# A nanobody against Lactobacillaceae acylphosphatase

The starting design is a 119-residue nanobody that lies across helices and neighbouring loops of an acylphosphatase from Lactobacillaceae. All structures and binding outcomes described here come from computation, and none has been measured.

Target sequence: MRKEIYLYGDTSFGGAKYFAQQNAMTLNLTGLSKKDKEKIIIEVQGPESTLDKYLKKVSKGSPFFKVTKVESKDIDEVSKEKTFAIK

Starting nanobody: EVQLVESGGGLVQPGGSLRLSCAASGRTSSILITGWFRQAPGQEREFVALIIIPDGSTDYSDSAKGRFTISRDNAKNTVYLQMNSLKPEDTGVYFCAADVRLGDIQDYWGQGTQVTVSS

Backbone model:
Amino acid sequence: MRKEIYLYGDTSFGGAKYFAQQNAMTLNLTGLSKKDKEKIIIEVQGPESTLDKYLKKVSKGSPFFKVTKVESKDIDEVSKEKTFAIK
Amino acid sequence: EVQLVESGGGLVQPGGSLRLSCAASGRTSSILITGWFRQAPGQEREFVALIIIPDGSTDYSDSAKGRFTISRDNAKNTVYLQMNSLKPEDTGVYFCAADVRLGDIQDYWGQGTQVTVSS
Repeated sequence: MRKEIYLYGDTSFGGAKYFAQQNAMTLNLTGLSKKDKEKIIIEVQGPESTLDKYLKKVSKGSPFFKVTKVESKDIDEVSKEKTFAIK
Repeated sequence: EVQLVESGGGLVQPGGSLRLSCAASGRTSSILITGWFRQAPGQEREFVALIIIPDGSTDYSDSAKGRFTISRDNAKNTVYLQMNSLKPEDTGVYFCAADVRLGDIQDYWGQGTQVTVSS
């Protein structure tokens, strides 16, 4: 399963993309994160139950990224993806 | 269950240097990101620097770039902020903060260490 997640918040410093990546790597999820104005766009792929845990964690934010709004949707899988890239 | 303790603050003249330490204890293997914020009286906390604990990548605020360096010693579970060319505008309480692995949604902050830059 693959999800596209928009995390809205203060993106003025670069911690948010690393926050997204490191939590995904801890869960052995693949995908990417990128910054777009006042949001971080995440695509993340793996088992549905693991994606649900990931979404809950990143929606809470951290000291390094305060999340004000979250949107997510299911998207098509990417075959043979092995990493979580920062774009 | 992570505890963060800052040290190394003090009084220094403009142009001087200080090295702050953030010692972590508890479930330190769960830490993913450690960083520094600072707060002057009457101001909001502002981001200074961060380090990604597993791979060592760093990021800095514009005011810190070129003057401050964040680093880690994983054997000691300690993150350092080397502050050079200090200015009166750097005066404030410096806080260490951490983000941890999934399953723990609590923010982790130290109590702060005072840095005063004054002639």

Residues are numbered sequentially along each chain, without an antibody numbering scheme.

The target's loop residues Pro63 and Phe64 rest against a hydrophobic surface formed by the binder's Ile33, Phe37, Leu50, Ala97 and Trp109. CDR1 and CDR2 cover the target helix carrying Tyr18, Phe19, Gln22 and Asn23. In CDR3, Asp99 and Asp107 form salt bridges with target Lys57 and Lys66, respectively. Each round mutates the current lead, the best binder so far, which at first is the starting design.

## CDR3 and the target's lysines

Round 1 changes Gly35 to Thr, Ala98 to Tyr and Leu102 to Ile, for a large predicted loss. Gly35 and Ala98 only graze target Phe64, while Leu102 lies against target Leu27, Lys53 and Lys57. The variant cannot be placed reliably on the target. Enlarging two small residues may crowd the site, but no single mutation can be blamed.

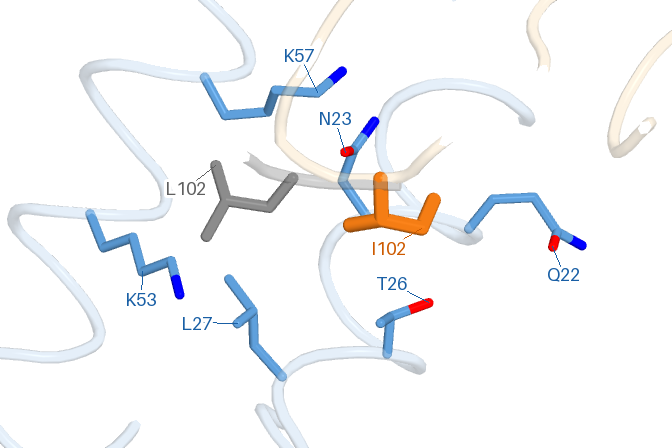
Leu102 to Ile, with the old side chain in gray, the new one in orange, and target residues including Leu27, Lys53 and Lys57 in blue. In every panel, a dashed line is a polar contact in that particular model; a bond that most other predictions lack is treated as absent in the text.

Round 2 combines Ile52 to Glu, Asp99 to Leu and Asp107 to Arg, and the predicted loss is again large. No dependable pose emerges. The mutations remove both acidic partners of target Lys57 and Lys66 and put a charge where Ile52 meets target Tyr18, any of which could be costly.

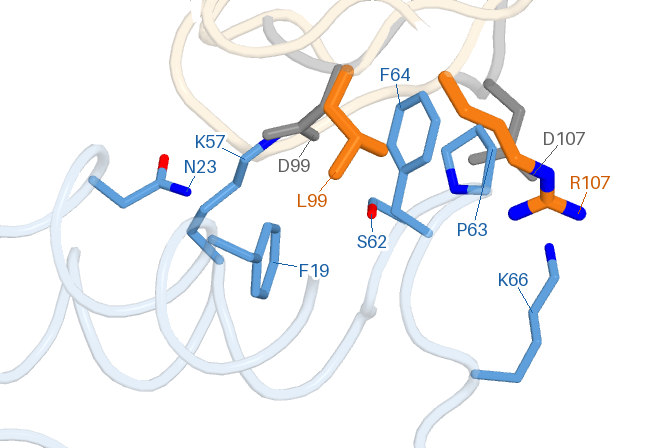
Asp99 to Leu and Asp107 to Arg, laid onto the earlier pose beside target Lys57, Phe64 and Lys66.

In round 3, Thr34 to Ile, Asp99 to Asn and Val100 to Tyr give a predicted loss. In the lead, target Lys57 is held by the charge of Asp99 and the backbone of Val100. Asparagine cannot form that salt bridge, though an uncertain pose and two accompanying mutations leave the cause open.

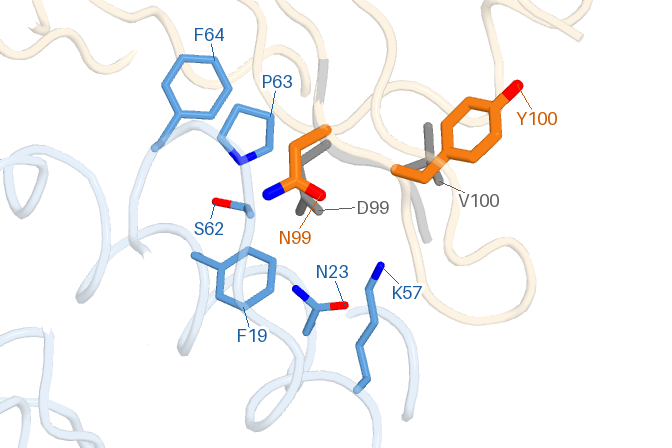
Asp99 to Asn and Val100 to Tyr near target Phe19, Asn23, Lys57 and Phe64.

Round 4 changes Pro54 to Ala, Leu102 to Phe and Tyr108 to Phe, for a predicted gain. Ala54 has less contact with target Gln22 than proline does, Phe102 exchanges leucine's packing for a light touch on target Thr26 and Leu27, and Phe108 just reaches target Pro63. Elsewhere, binder Asp99 gains a hydrogen bond to target Asn23, so the benefit may be indirect. All three mutations pass into the new lead.

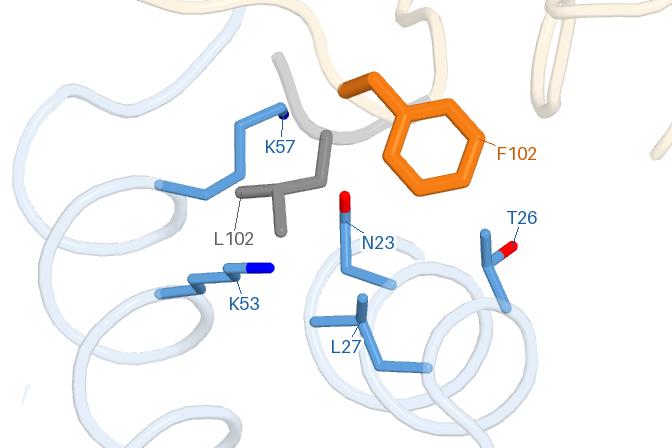
Leu102 to Phe beside target Thr26, Leu27, Lys53 and Lys57.

Round 5 brings Val100 to Ile, Ile105 to Met and Asp107 to Asn, with essentially no predicted change. Ile100 makes a backbone hydrogen bond to target Lys57, which the lead's valine now only brushes. Met105 keeps the contact with target Lys60, and Asn107 touches target Ser62 as well as Pro63. These positions appear to tolerate similar side chains, and the lead stays as it is.

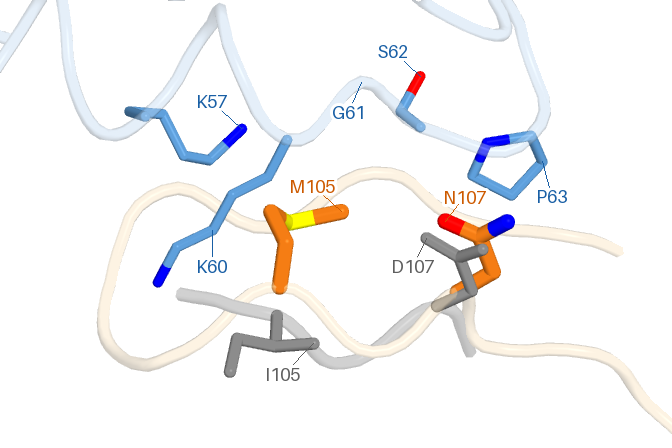
Asp107 to Asn and Ile105 to Met near target Lys60, Ser62 and Pro63.

## Around the target's Pro63 and Phe64

In round 6, Ile33 to Val, Ala98 to Gln and Asp107 to Glu produce a large predicted loss. The lead's Ile33 spans target Tyr18 and Phe64, with Ala98 and Asp107 near target Pro63. A shorter valine might loosen that packing, but there is no reliable pose to confirm it.

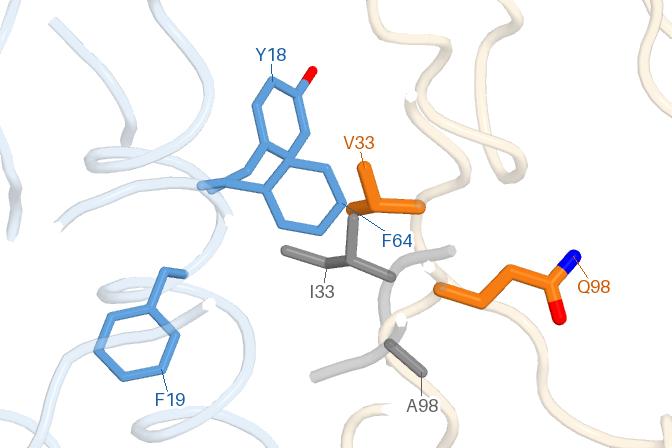
Ile33 to Val and Ala98 to Gln with target Tyr18, Phe19 and Phe64.

Round 7 changes only Ala98 to Met and is predicted to be neutral. Both side chains make just marginal contact with target Pro63 and Phe64, so the extra length seems to be accommodated without adding to the interface. The lead is unchanged.

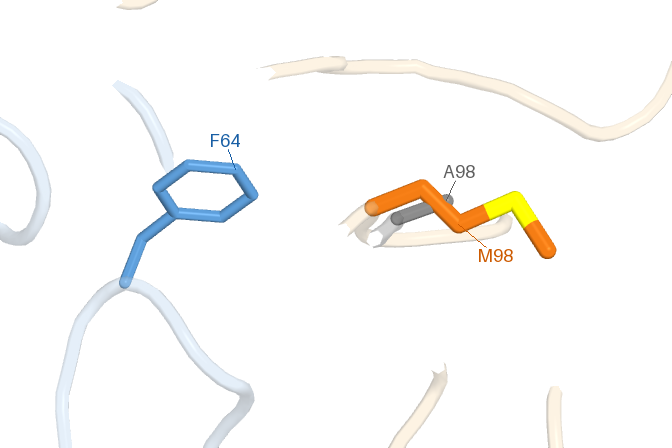
Ala98 to Met near target Phe64.

Round 8, Asp99 to Ser, also leaves predicted binding about level. Aspartate touches target Phe19, Ser62 and Phe64 and makes polar bonds to Asn23 and Lys57, whereas serine keeps only Phe64. The pose shifts and some packing is lost, but binder Asp104 now pairs with target Lys57 and binder Arg101 hydrogen-bonds to target Gln22. These new bonds may compensate. The lead retains Asp99.

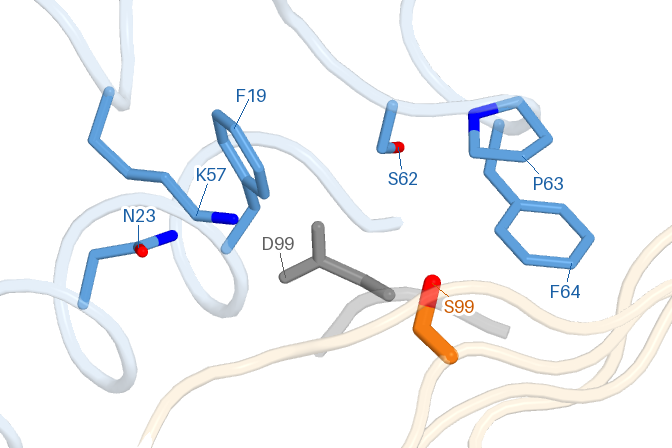
Asp99 to Ser among target Phe19, Asn23, Lys57, Ser62 and Phe64.

## The Tyr18 helix and its neighbouring loop

Round 9 combines Ile52 to Leu, Ala98 to Met and Asp104 to Glu, giving a predicted gain. Leu52 meets target Tyr18 and Gln22 as isoleucine does, Met98 stays marginal, and Glu104 grazes target Lys60 instead of Lys57. Nearby, binder Ile33, Phe37 and Leu50 gain packing against target Gln22, Phe13 and Tyr18, respectively. This may outweigh the loss of binder Asp59's hydrogen bond to the target Gly14 backbone and of packing by binder Arg101 and Ile105. Met98 alone is neutral, but the credit cannot be divided further. This variant becomes the current lead.

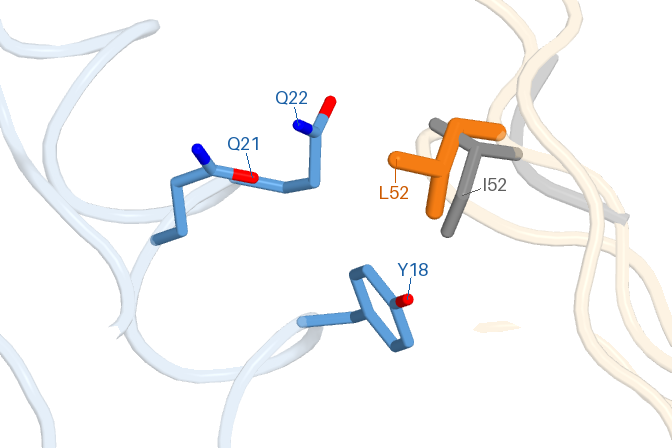
Ile52 to Leu against target Tyr18, Gln21 and Gln22.

Round 10 changes Leu50 to His, for a large predicted loss. Leucine contacts the rings of both target Tyr18 and Phe64, and with histidine no convincing complex forms. A polar ring probably sits poorly in this hydrophobic space, where its nitrogens may lack hydrogen-bond partners.

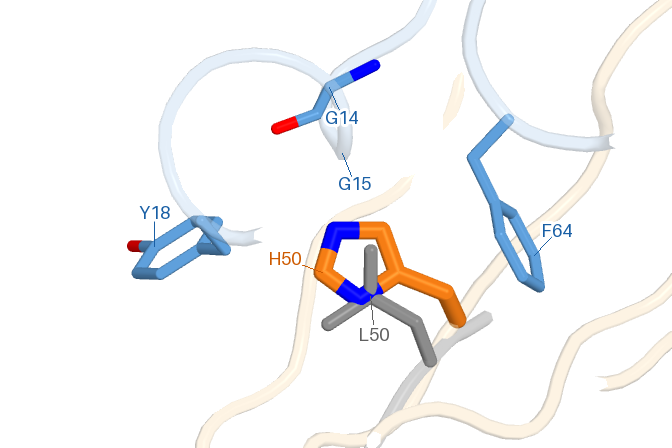
Leu50 to His near target Gly14, Gly15, Tyr18 and Phe64.

In round 11, Leu52 to Asp brings a large predicted loss too. Leucine covers target Tyr18 and Gln22, while the aspartate variant has no trustworthy placement. The likely cost is replacing a nonpolar surface with a short, charged group that prefers water.

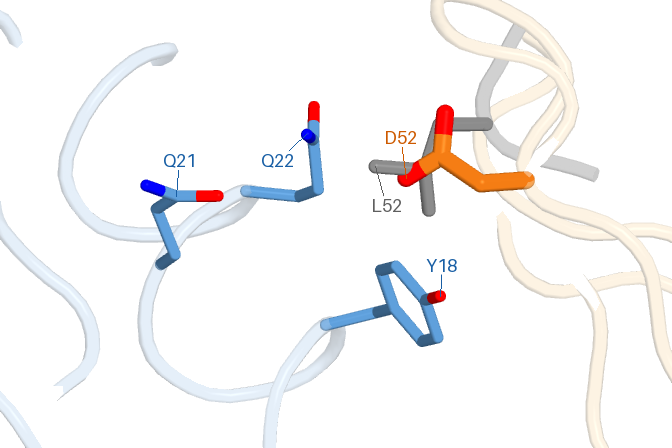
Leu52 to Asp beside target Tyr18, Gln21 and Gln22.

Round 12 changes Asp99 to Tyr, and the result is a large predicted loss. The compact aspartate fits beside target Phe19 and Phe64 while bonding to Asn23 and Lys57; the tyrosine variant's pose is unresolved. Since serine is tolerated in an earlier lead, bulk is a likelier explanation than lost charge alone.

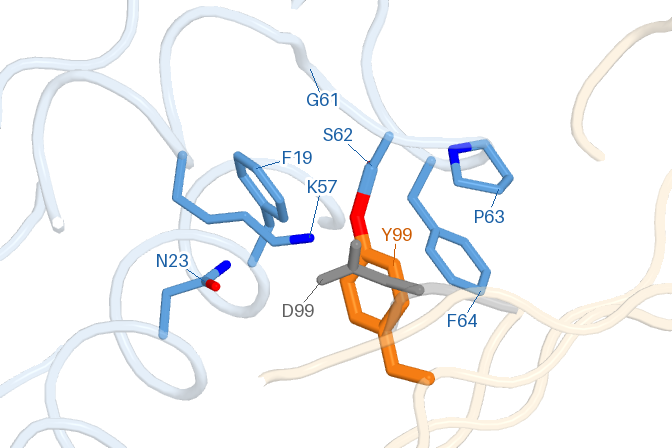
Asp99 to Tyr among target Phe19, Asn23, Lys57 and Phe64.

## The outer edges of CDR1 and CDR2

Round 13 changes Ile53 to Met, for a predicted gain. Neither side chain makes a lasting contact with the target, so the contacts do not explain the result. Met53 is carried forward in the current lead.

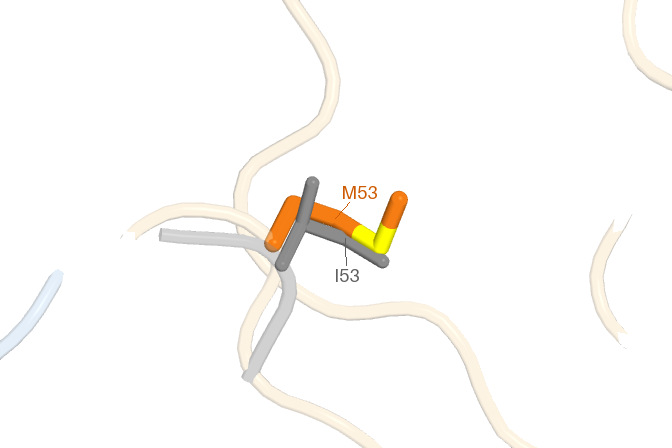
Ile53 to Met, with no target residue close enough to be drawn.

Round 14 changes Ser30 to Gly, for a large predicted loss. This position also lacks steady contact before and after, although binder Phe108 loses its packing against target Pro63. Glycine may make CDR1 more flexible, but the local contacts offer no explanation.

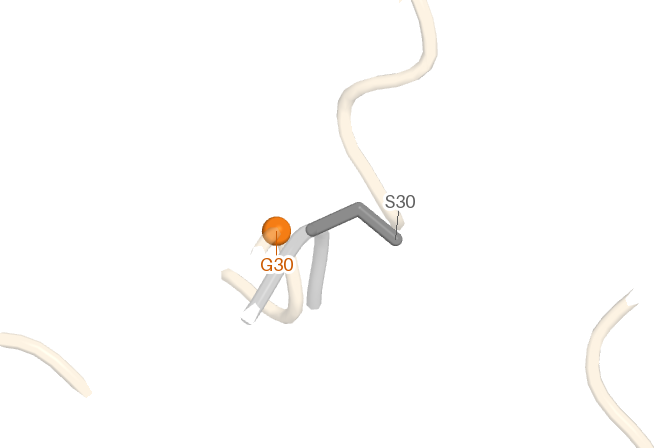
Ser30 to Gly, with the old binder laid onto the new pose and no target residue near enough to be drawn.

## The CDRs along the target's helices

In round 15, Leu52 to Ile, Ala54 to Arg and Phe102 to Arg yield a large predicted loss. Ile52 keeps target Tyr18 but releases Gln22, which Arg54, like alanine, only skims. Arg102 gives up the lead's contact with target Lys53, perhaps through charge repulsion. The pose shifts, with gains at target Phe13 and Gly14 but less CDR1 contact with Gln22, Asn23 and Thr26. Isoleucine serves in earlier leads, so the arginines are the likelier cause.

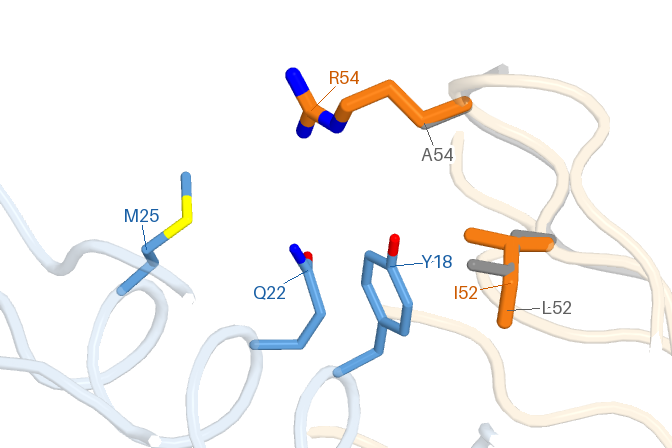
Leu52 to Ile and Ala54 to Arg near target Tyr18, Gln22 and Met25, with the old binder laid onto the new pose.

Round 16 combines Leu32 to Phe, Ile33 to Val and Asp99 to Glu, with a large predicted loss. Phe32 reaches target Tyr18 but leaves Asn23 and Thr26, and Val33 retains only target Phe64. Glu99 hydrogen-bonds to target Ser62 in place of the bonds to Asn23 and Lys57. The binder again shifts and picks up target Phe13 and Gly14, which apparently cannot make up for reduced contact along the helix.

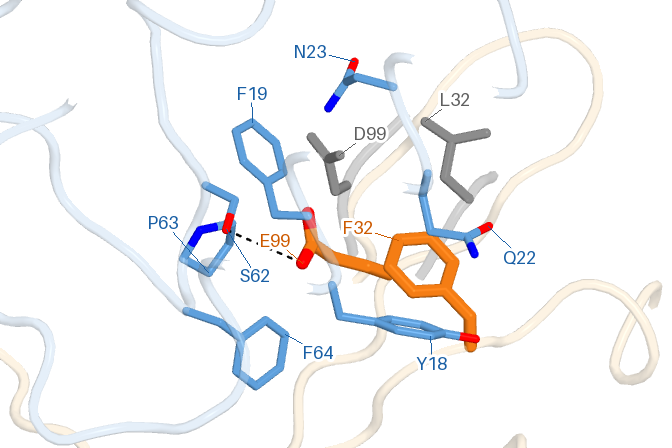
Asp99 to Glu and Leu32 to Phe with target Tyr18, Gln22, Asn23, Ser62 and Phe64.

Round 17 introduces Leu32 to Glu, Leu52 to Tyr and Arg101 to Ser, and a large predicted loss follows. Both leucines lie against target Gln22 in the lead, whereas Arg101 is peripheral. Charge at position 32 and bulk at 52 plausibly disturb the fit to the helix, but the variant's placement is too uncertain to tell.

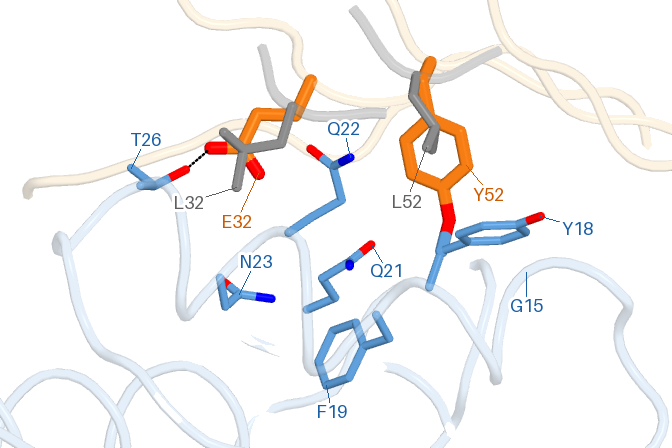
Leu52 to Tyr and Leu32 to Glu along target Tyr18, Gln22, Asn23 and Thr26.

In round 18, Thr34 to Asp, Leu52 to Val and Asp99 to Tyr give a large predicted loss. Positions 34 and 52 keep their contacts, and here Tyr99 hydrogen-bonds to target Asn23 and Lys57. However, the salt bridge is gone, binder Leu32 leaves target Asn23 and Thr26, and binder Ala97 leaves target Pro63. The large ring may make its own contacts at its neighbours' expense, though the other mutations could contribute.

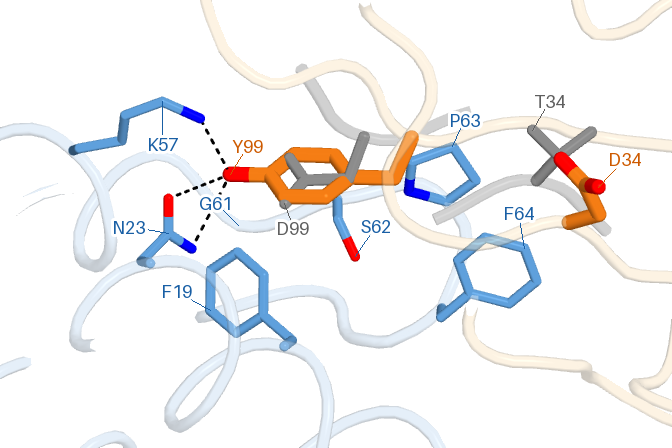
Asp99 to Tyr and Thr34 to Asp near target Asn23, Lys57, Pro63 and Phe64.

Round 19 changes Ile33 to Met, Asp59 to Asn and Phe102 to Leu, for a predicted loss. Met33 trades target Gln22 for Phe19, Asn59 stays on target Tyr18, and Leu102 touches target Lys57 as well as Lys53. These modest differences do not clearly explain the outcome, and the lead stands.

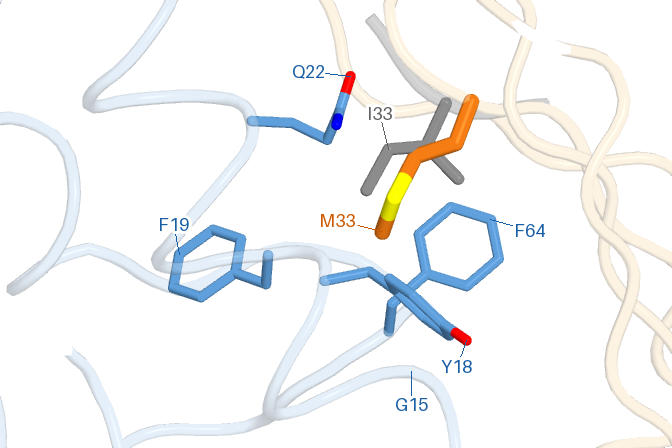
Ile33 to Met among target Tyr18, Phe19, Gln22 and Phe64.

## The whole interface

The best design is the lead from round 13, which shows a large predicted gain over the start and a confidently modelled interface. It carries Ile52 to Leu, Ile53 to Met, Pro54 to Ala, Ala98 to Met, Leu102 to Phe, Asp104 to Glu and Tyr108 to Phe.

Final nanobody: EVQLVESGGGLVQPGGSLRLSCAASGRTSSILITGWFRQAPGQEREFVALILMADGSTDYSDSAKGRFTISRDNAKNTVYLQMNSLKPEDTGVYFCAMDVRFGEIQDFWGQGTQVTVSS

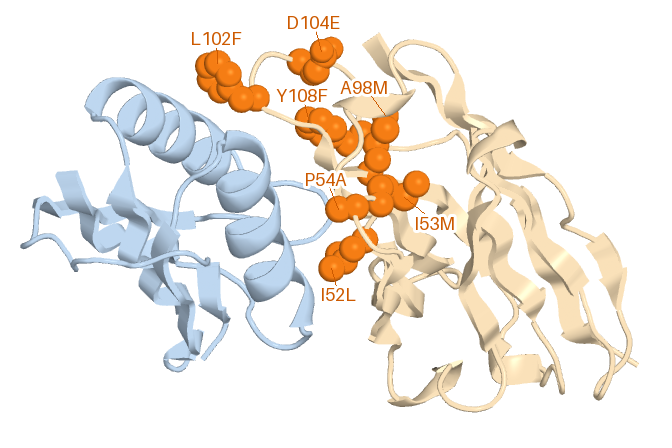
The final complex, with the target in pale blue, the binder in pale orange and the side chains that differ from the start as orange spheres.

The predictions favor a binder that covers the target's Phe13, Tyr18, Pro63 and Phe64 with hydrophobic side chains while staying close to the helix at Gln22, Asn23 and Thr26. Medium-sized aliphatic residues, the binder's Leu32, Ile33, Leu50 and Leu52, line that helix. Its aromatic Phe37, Phe47, Phe108 and Trp109, with the small Ala97, meet the target's loops. Binder position 99 suits a small polar residue: aspartate links target Asn23 and Lys57, and serine is tolerated with a shifted pose. At the edge, the backbone of binder Val100 holds target Lys57, and Phe102 rests on target Lys53.

Single mutations argue against histidine at binder position 50, aspartate at 52, tyrosine at 99 and glycine at 30. Combined mutations suggest, less firmly, avoiding arginine near the target's lysines and any trade of helix contact for contact at target Phe13 and Gly14. Away from direct contact, the predictions favor methionine at binder position 53 and keeping serine at 30.